Scientist: The target is an RNA methyltransferase from the Terrabacteria group. The site is a methionine-rich surface of strands and loops, bordered by basic side chains.

The target sequence is MSYDEQLAARVRELVSGEPDLSEQRMFGGLAFLVAGNMAVAAIGQGGLMVRVDPEQLDAILAAGARAMEMRGREMRGWVVLDGNALRGQHELASWVELGIARARSLPGKP

The starting 68-residue minibinder is MEERIREIVAENEEAIYEKFVQKLKEKGLAEGMDEEEFEGWFIYFVKNLFEPETLKLILEIIEELANE

Co-folded model of the target and the binder:
């Protein structure tokens, strides 16, 4: 299994009531989208990728998330959480809500 | 083989990113995406690099870059 199915099930439970939610299995992971905008994704090695408001990034990093850096740039709209940070359902819910809120704030995609 | 692929990705991130975006467009998967969205999907792709579907795509990209 490429992504943690138990983590994905926990995320699915948390987002089950969200309007316009969709799931996309691609590249061995499972992404959860709100109106076509990626909100969170279960990725390899038990990780969770979370979309964030770039204006809030410093506070989110202070709360324990890790920034993404690629091509020599900090990807200010995205953070990653490792499985240990996600053990409690309350902690998971907090991170998932950040991603859902960010995705909901964006224009819907057709 | 995984180590070599990781090295190639690390050494060529910009070129691989540009090819990845092109591949999404060719497959009809890029509708409505802006730069932040492409960046998110690229992170997602790299985080799942050795899954079968992902591996097939990265090898296609590497081959195309080698032929340029």
């Amino acid at each position: 299994m490429s992504y943690d199915e138990q983590l994905a099930a926990r995320v699915r439970e948390l987002v089950s009531g969200e309007p316009d939610l969709s799931e996309q299995r691609m590249f061995g992971g499972l992404a959860f989208l709100v109106a076509g905008n990626m909100a969170v994704a279960a990725i390899g090695q038990g990780g969770l990728m979370v979309r964030v408001d770039p204006e809030q990034l410093d506070a989110i990093l202070a709360a324990g998330a890790r920034a993404m850096e690629m091509r020599g740039r900090e990807m200010r709209g995205w953070v990653v959480l490792d499985g240990n940070a996600l053990r409690g359902q309350h902690e998971l819910a907090s991170w998932v809500e950040l991603g859902i809120a960010r995705a909901r704030s964006l224009p819907g995609k057709p | 083989m995984e180590e070599r692929i990781r090295e190639i990705v690390a050494e060529n991130e910009e070129a691989i990113y540009e090819k990845f975006v092109q591949k999404l467009k060719e497959k009809g998967l890029a509708e409505g995406m802006d730069e932040e969205e492409f960046e998110g999907w690229f992170i997602y792709f790299v985080k799942n690099l050795f899954e079968p579907e992902t591996l097939k795509l990265i090898l296609e990209i590497i081959e195309e870059l080698a032929n340029e």

Colleague: All the structures and binding effects we discuss are inferred by computation, not measured. Mutations are always in the binder, and the partners they touch are in the target. Each variant is compared with the template, the best design so far.

Scientist: Take E13R+E31Q. Binder E13 lies against target R71 and hydrogen-bonds to its backbone, while E31 grazes K109. What happens?

Colleague: Predicted affinity is about the same, so the template stays. R13 only brushes M70, and Q31 has no lasting partner, suggesting that the old contacts contribute little.

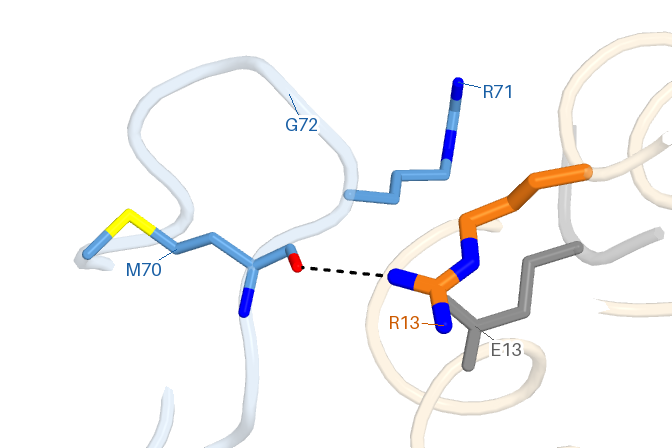
E13R near target M70, R71 and G72, with the old side chain gray, the new one orange and target residues blue. These views use one predicted model apiece and draw its polar contacts as dashes; the discussion ignores those that don't recur across predictions.

Scientist: What about E13R+E39D? Besides E13, this changes binder E39, which forms a salt bridge with R71 and rests on M75.

Colleague: It ties in silico and is not kept. R13 reaches M70 and the E69 backbone, while D39 keeps M75 and pairs with R73. One salt bridge may simply replace another.

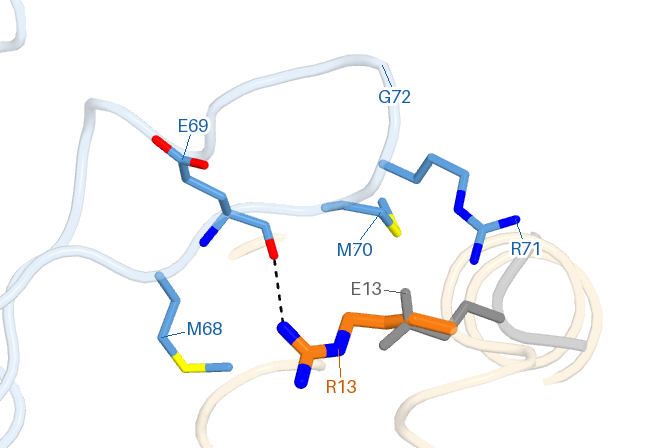
E13R beside the target stretch from M68 to G72.

Scientist: And W41Y+E51D? Binder W41 covers Q24, M26, A31 and M38, and E51 sits against S2 and G28.

Colleague: No real change is expected, and the template stands. Y41 loses A31 but hydrogen-bonds to Q24, and D51 adds a hydrogen bond to S2. These polar contacts may offset the smaller ring.

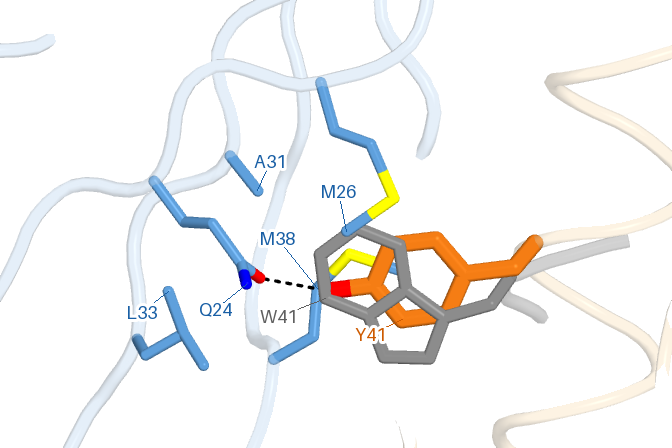
W41Y among target Q24, M26, A31, L33 and M38.

Scientist: In Y17K+E53M, binder Y17 starts against R71, and E53 touches F27 and hydrogen-bonds to its backbone. How does that fare?

Colleague: Predicted affinity holds level, and neither mutation is adopted. Both new side chains lack steady contacts, but the binder shifts and its E13 pairs with R71 and R73, perhaps compensating.

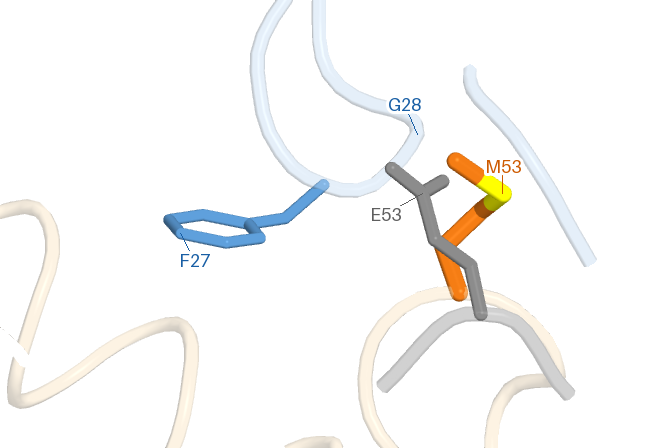
E53M near target F27 and G28, with the old binder overlaid on the new pose.

Scientist: What does T54S+L57F do? Both original residues, in the binder's third helix, touch target F27, and T54 also bonds to its backbone.

Colleague: Predicted affinity is much higher, and this becomes the template. S54 keeps the hydrogen bond, F57 meets F27, and binder E53 gains contact with M26. Packing between two aromatic rings is a plausible reason, though the mutations' effects cannot be separated.

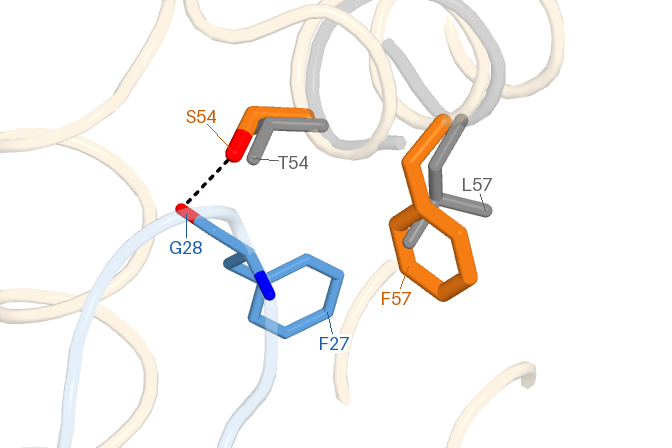
T54S+L57F beside target F27 and G28.

Scientist: Consider E13Y+F45L. Binder E13 now touches M70 as well as R71, and F45 leans on F27.

Colleague: That pair is expected to hurt, so it is dropped. Y13 lies on M70 and R73 without the R71 backbone bond, and L45 still reaches F27 in a shifted pose. Leucine may suit F27 less well, or tyrosine's bulk may displace the first helix.

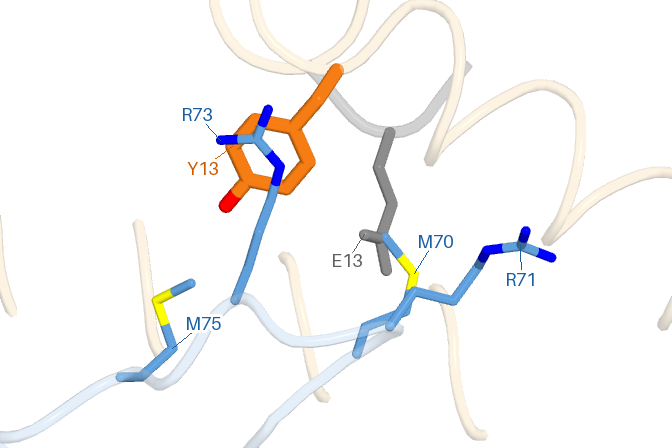
E13Y near target M70, R71, R73 and M75.

Scientist: How about E14D+E37D? Binder E14 skims R71 and R73, while E37 forms salt bridges with R51 and K109 and bonds to the M38 backbone.

Colleague: The two designs are comparable in silico, leaving the template unchanged. D14 has no stable partner, and D37 loses the backbone bond but retains both salt bridges. Charge seems to matter more than length at 37.

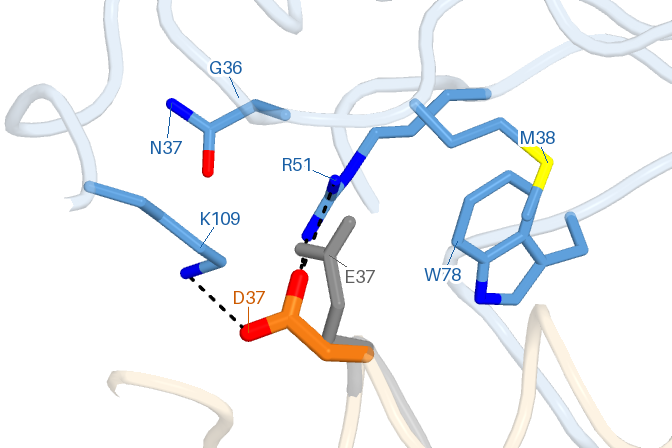
E37D with target M38, R51, W78 and K109.

Scientist: Then E37Y+E53Y? It replaces that same bridging glutamate, along with binder E53, which contacts M26 and F27.

Colleague: The modelled interface deteriorates sharply, and the variant is set aside. Y37 finds no steady contact, while Y53 touches F27 without the hydrogen bond. Losing the acid between R51 and K109 is the likelier cause, though Y53 may contribute.

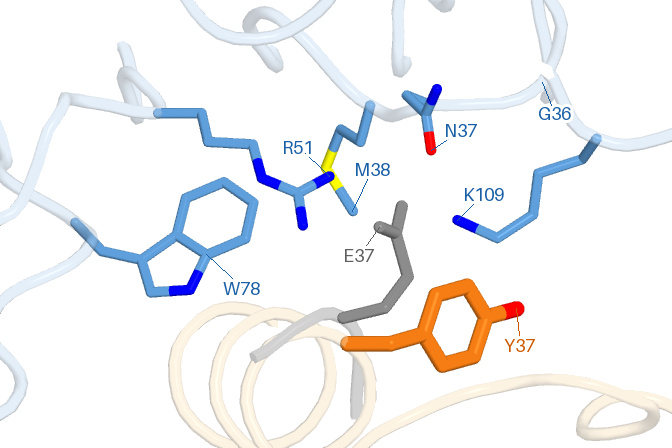
E37Y near target M38, R51, W78 and K109.

Scientist: What of E37L+F45W, changing the binder's partner for R51 and K109 and one of its rings against F27?

Colleague: It underperforms badly in silico and is discarded. No reliable binding arrangement emerges, so contacts cannot explain the result. Lost charge and crowding by tryptophan are both possibilities.

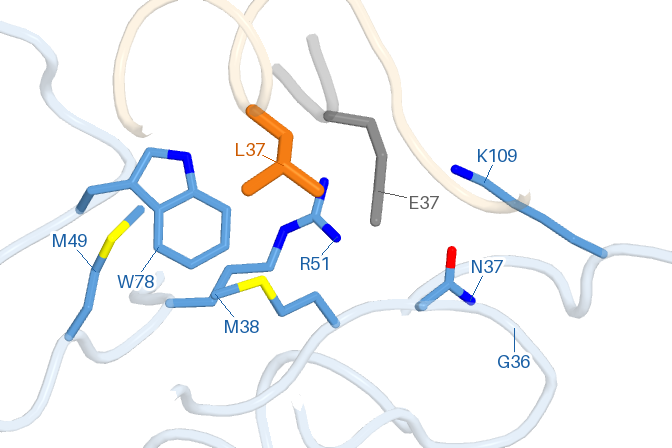
E37L with target M38, M49, R51 and K109.

Scientist: Suppose we take E37D+W41R, shortening that acid and replacing the tryptophan that spans Q24, M26, A31 and M38.

Colleague: Predicted affinity is lower, so we keep the template. D37 holds both salt bridges, but R41 only grazes its neighbours. Since E37D is tolerated alongside E14D, suspicion falls on the charged arginine facing a largely nonpolar patch.

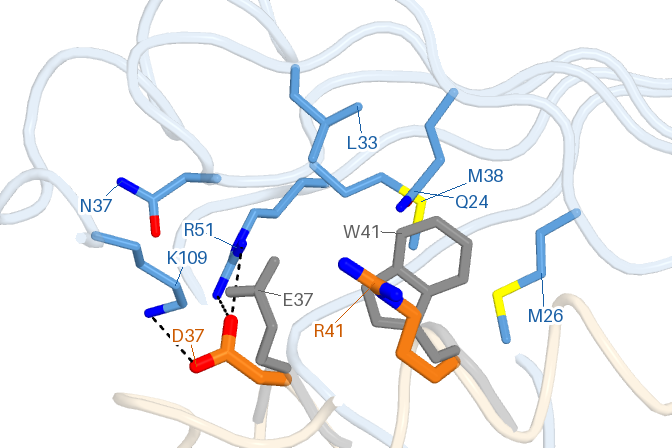
E37D+W41R among target Q24, M26, M38, R51 and K109.

Scientist: And E13P+G32N+W41Y? Binder E13 contacts M70 and R71, loop residue G32 brushes K109, and W41 covers the patch around M26.

Colleague: Together they are expected to hurt greatly, and none is retained. P13 touches R71 without the backbone bond, N32 engages K109, and Y41 keeps only M26 and M38. Proline may distort the first helix, or the loop may need glycine's flexibility. W41Y appears in an earlier neutral variant, so it is a less obvious culprit.

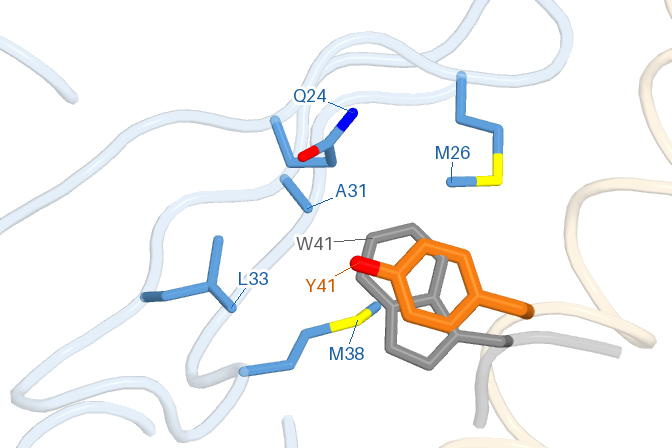
W41Y beside target Q24, M26, A31 and M38.

Scientist: G40Q+I43V falls in the second helix. Binder G40 lightly touches M38, M49 and W78, and binder I43 nestles among M49, M68, M70, M75 and W78. What follows?

Colleague: The modelled interface deteriorates, and the template remains. Q40 presses on M38, M49, M68 and W78, V43 loses M49 and W78, and the pose moves. Glutamine may intrude where the helix sits close, while valine may underfill the hydrophobic pocket.

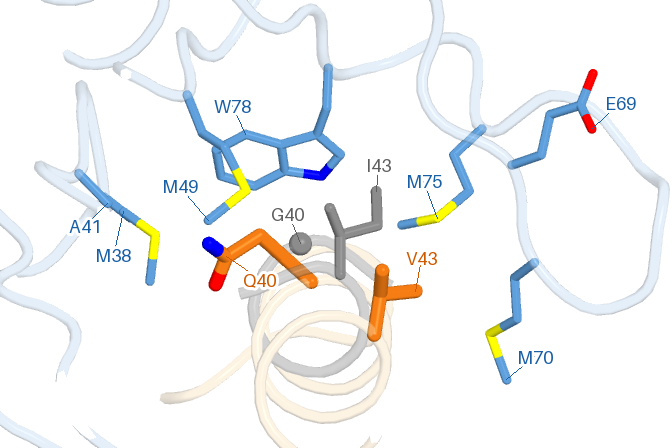
G40Q+I43V among target M38, M49, M70, M75 and W78.

Scientist: What about K27R+E37D+Y44I? Binder K27 has no regular partner, and E37 bridges R51 and K109. Y44 bonds to the backbone of M26, G29 and L30, and its ring touches target residues including F27, I43 and M49.

Colleague: Predicted affinity is essentially unchanged, so nothing carries forward. R27 stays free, D37 keeps its salt bridges, and I44 contacts target F27, M38, A41, I43 and M49. Nonpolar packing apparently can stand in for tyrosine's hydrogen bonds.

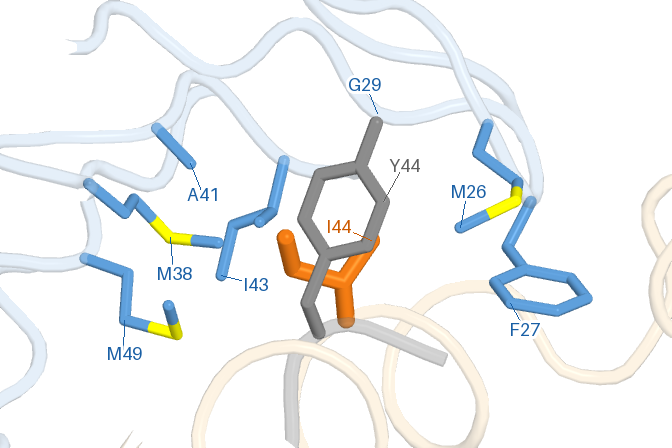
Y44I among target M26, F27, G29, A41, I43 and M49.

Scientist: How does E14L+E36D compare? Binder E14 skims R71 and R73, while E36 pairs with R51 and R102 and holds W78 through packing and a backbone hydrogen bond.

Colleague: Predicted affinity is far lower, and the template is unchanged. L14 hardly reaches R71. D36 keeps R51 and the backbone bond but loses R102 and the W78 packing. Aspartate is probably too short to span both arginines, although E14L could share responsibility.

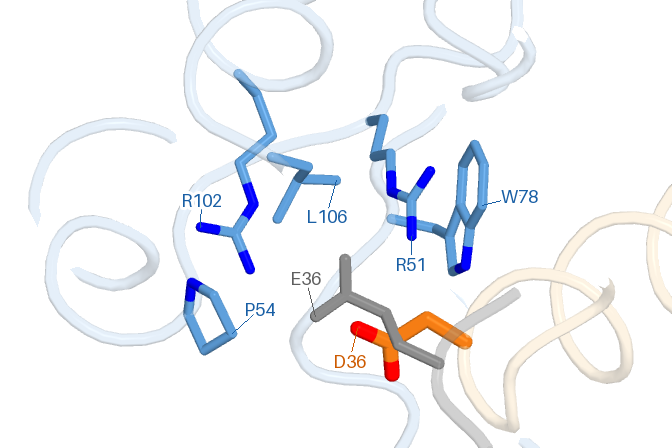
E36D with target R51, P54, W78 and R102.

Scientist: Take E14F+Y44I+K47I. Binder E14 lies loosely by those loop arginines, R71 and R73, and Y44 has its backbone bonds. K47 touches target I43 and M68, close to the positive R66.

Colleague: This variant outperforms the template in silico and replaces it. F14 brushes M70, R71 and R73, I44 rests on F27 and M49, and I47 lightly meets target I43, G44 and M68. Binder Y17, L24 and L29 also gain nonpolar contacts. Relief of repulsion from R66 may help, but no mutation is isolated.

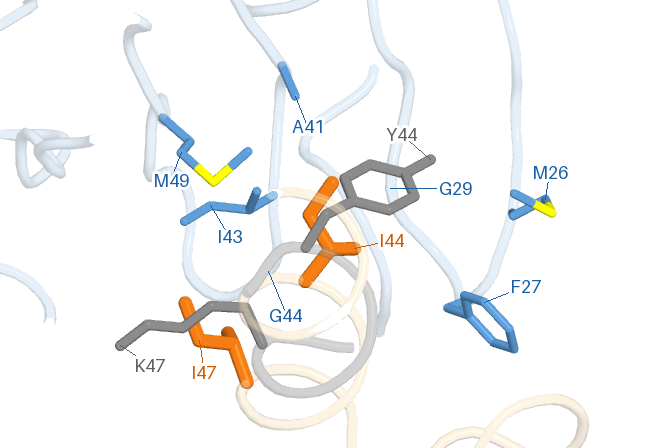
Y44I+K47I near target F27, I43, G44 and M49.

Scientist: And E13A+E51T? In this template, binder E13 touches M70 and bonds to the R71 backbone, while E51 lies against M1 and S2.

Colleague: The modelled interface improves, and both mutations are kept. A13 contacts M70 and R71, T51 retains S2, and binder F14 settles onto M70, R71 and R73. Small, helix-favoring alanine may let that ring approach, though T51 could also contribute.

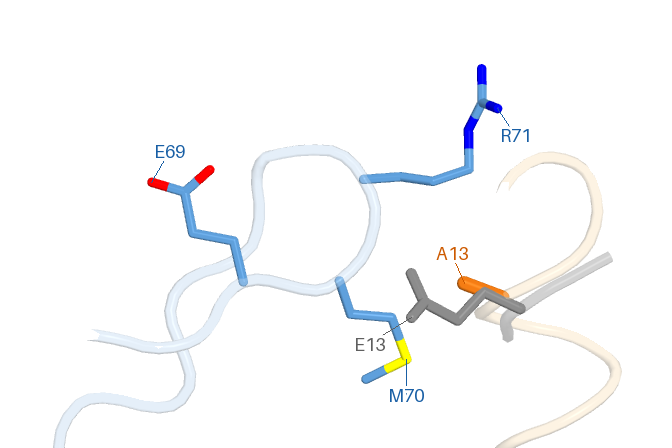
E13A beside target E69, M70 and R71.

Scientist: Which design ranks highest overall?

Colleague: The one carrying E13A+E14F+Y44I+K47I+E51T+T54S+L57F. Its interface is confidently modelled, and its predicted affinity is much higher than the starting design's.

Its sequence is MEERIREIVAENAFAIYEKFVQKLKEKGLAEGMDEEEFEGWFIIFVINLFTPESLKFILEIIEELANE

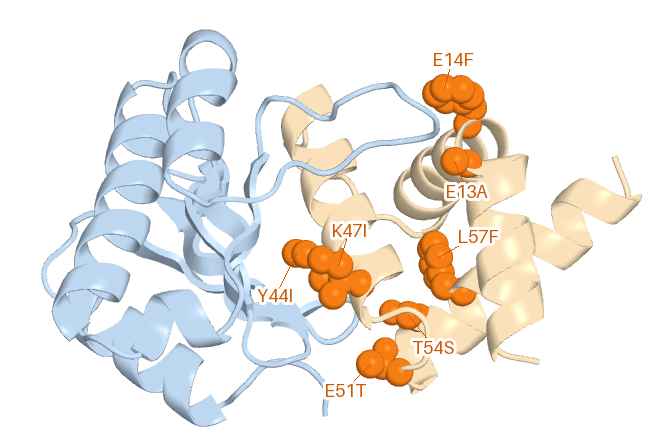
The final complex, with the target pale blue, the binder pale orange and side chains that differ from the start as orange spheres.

Scientist: So what does this target want from a binder?

Colleague: The predictions favor a hydrophobic centre with acids along one edge. Target F27 is surrounded by binder F20, L24, I44, F45 and F57, and the largest gain comes with phenylalanine at 57 paired with serine at 54. On the second helix, binder W41 supplies a broad ring over target M26 and M38, and binder I43 fills the methionine-lined pocket beside target W78.

At the edge, the predictions favor glutamate at binder 36, long enough to reach target R51 and R102, and either acid at 37 for R51 and K109. In combination, they also favor alanine at 13 beside phenylalanine at 14, isoleucines at 44 and 47, and threonine at 51.

They argue against removing the charge at binder 37, shortening 36, putting arginine at 41 or proline at 13, and enlarging G40 while trimming 43. Both variants replacing F45 also rank lower, as does the one replacing G32. Because every variant combines mutations, each of these single-position preferences remains an inference.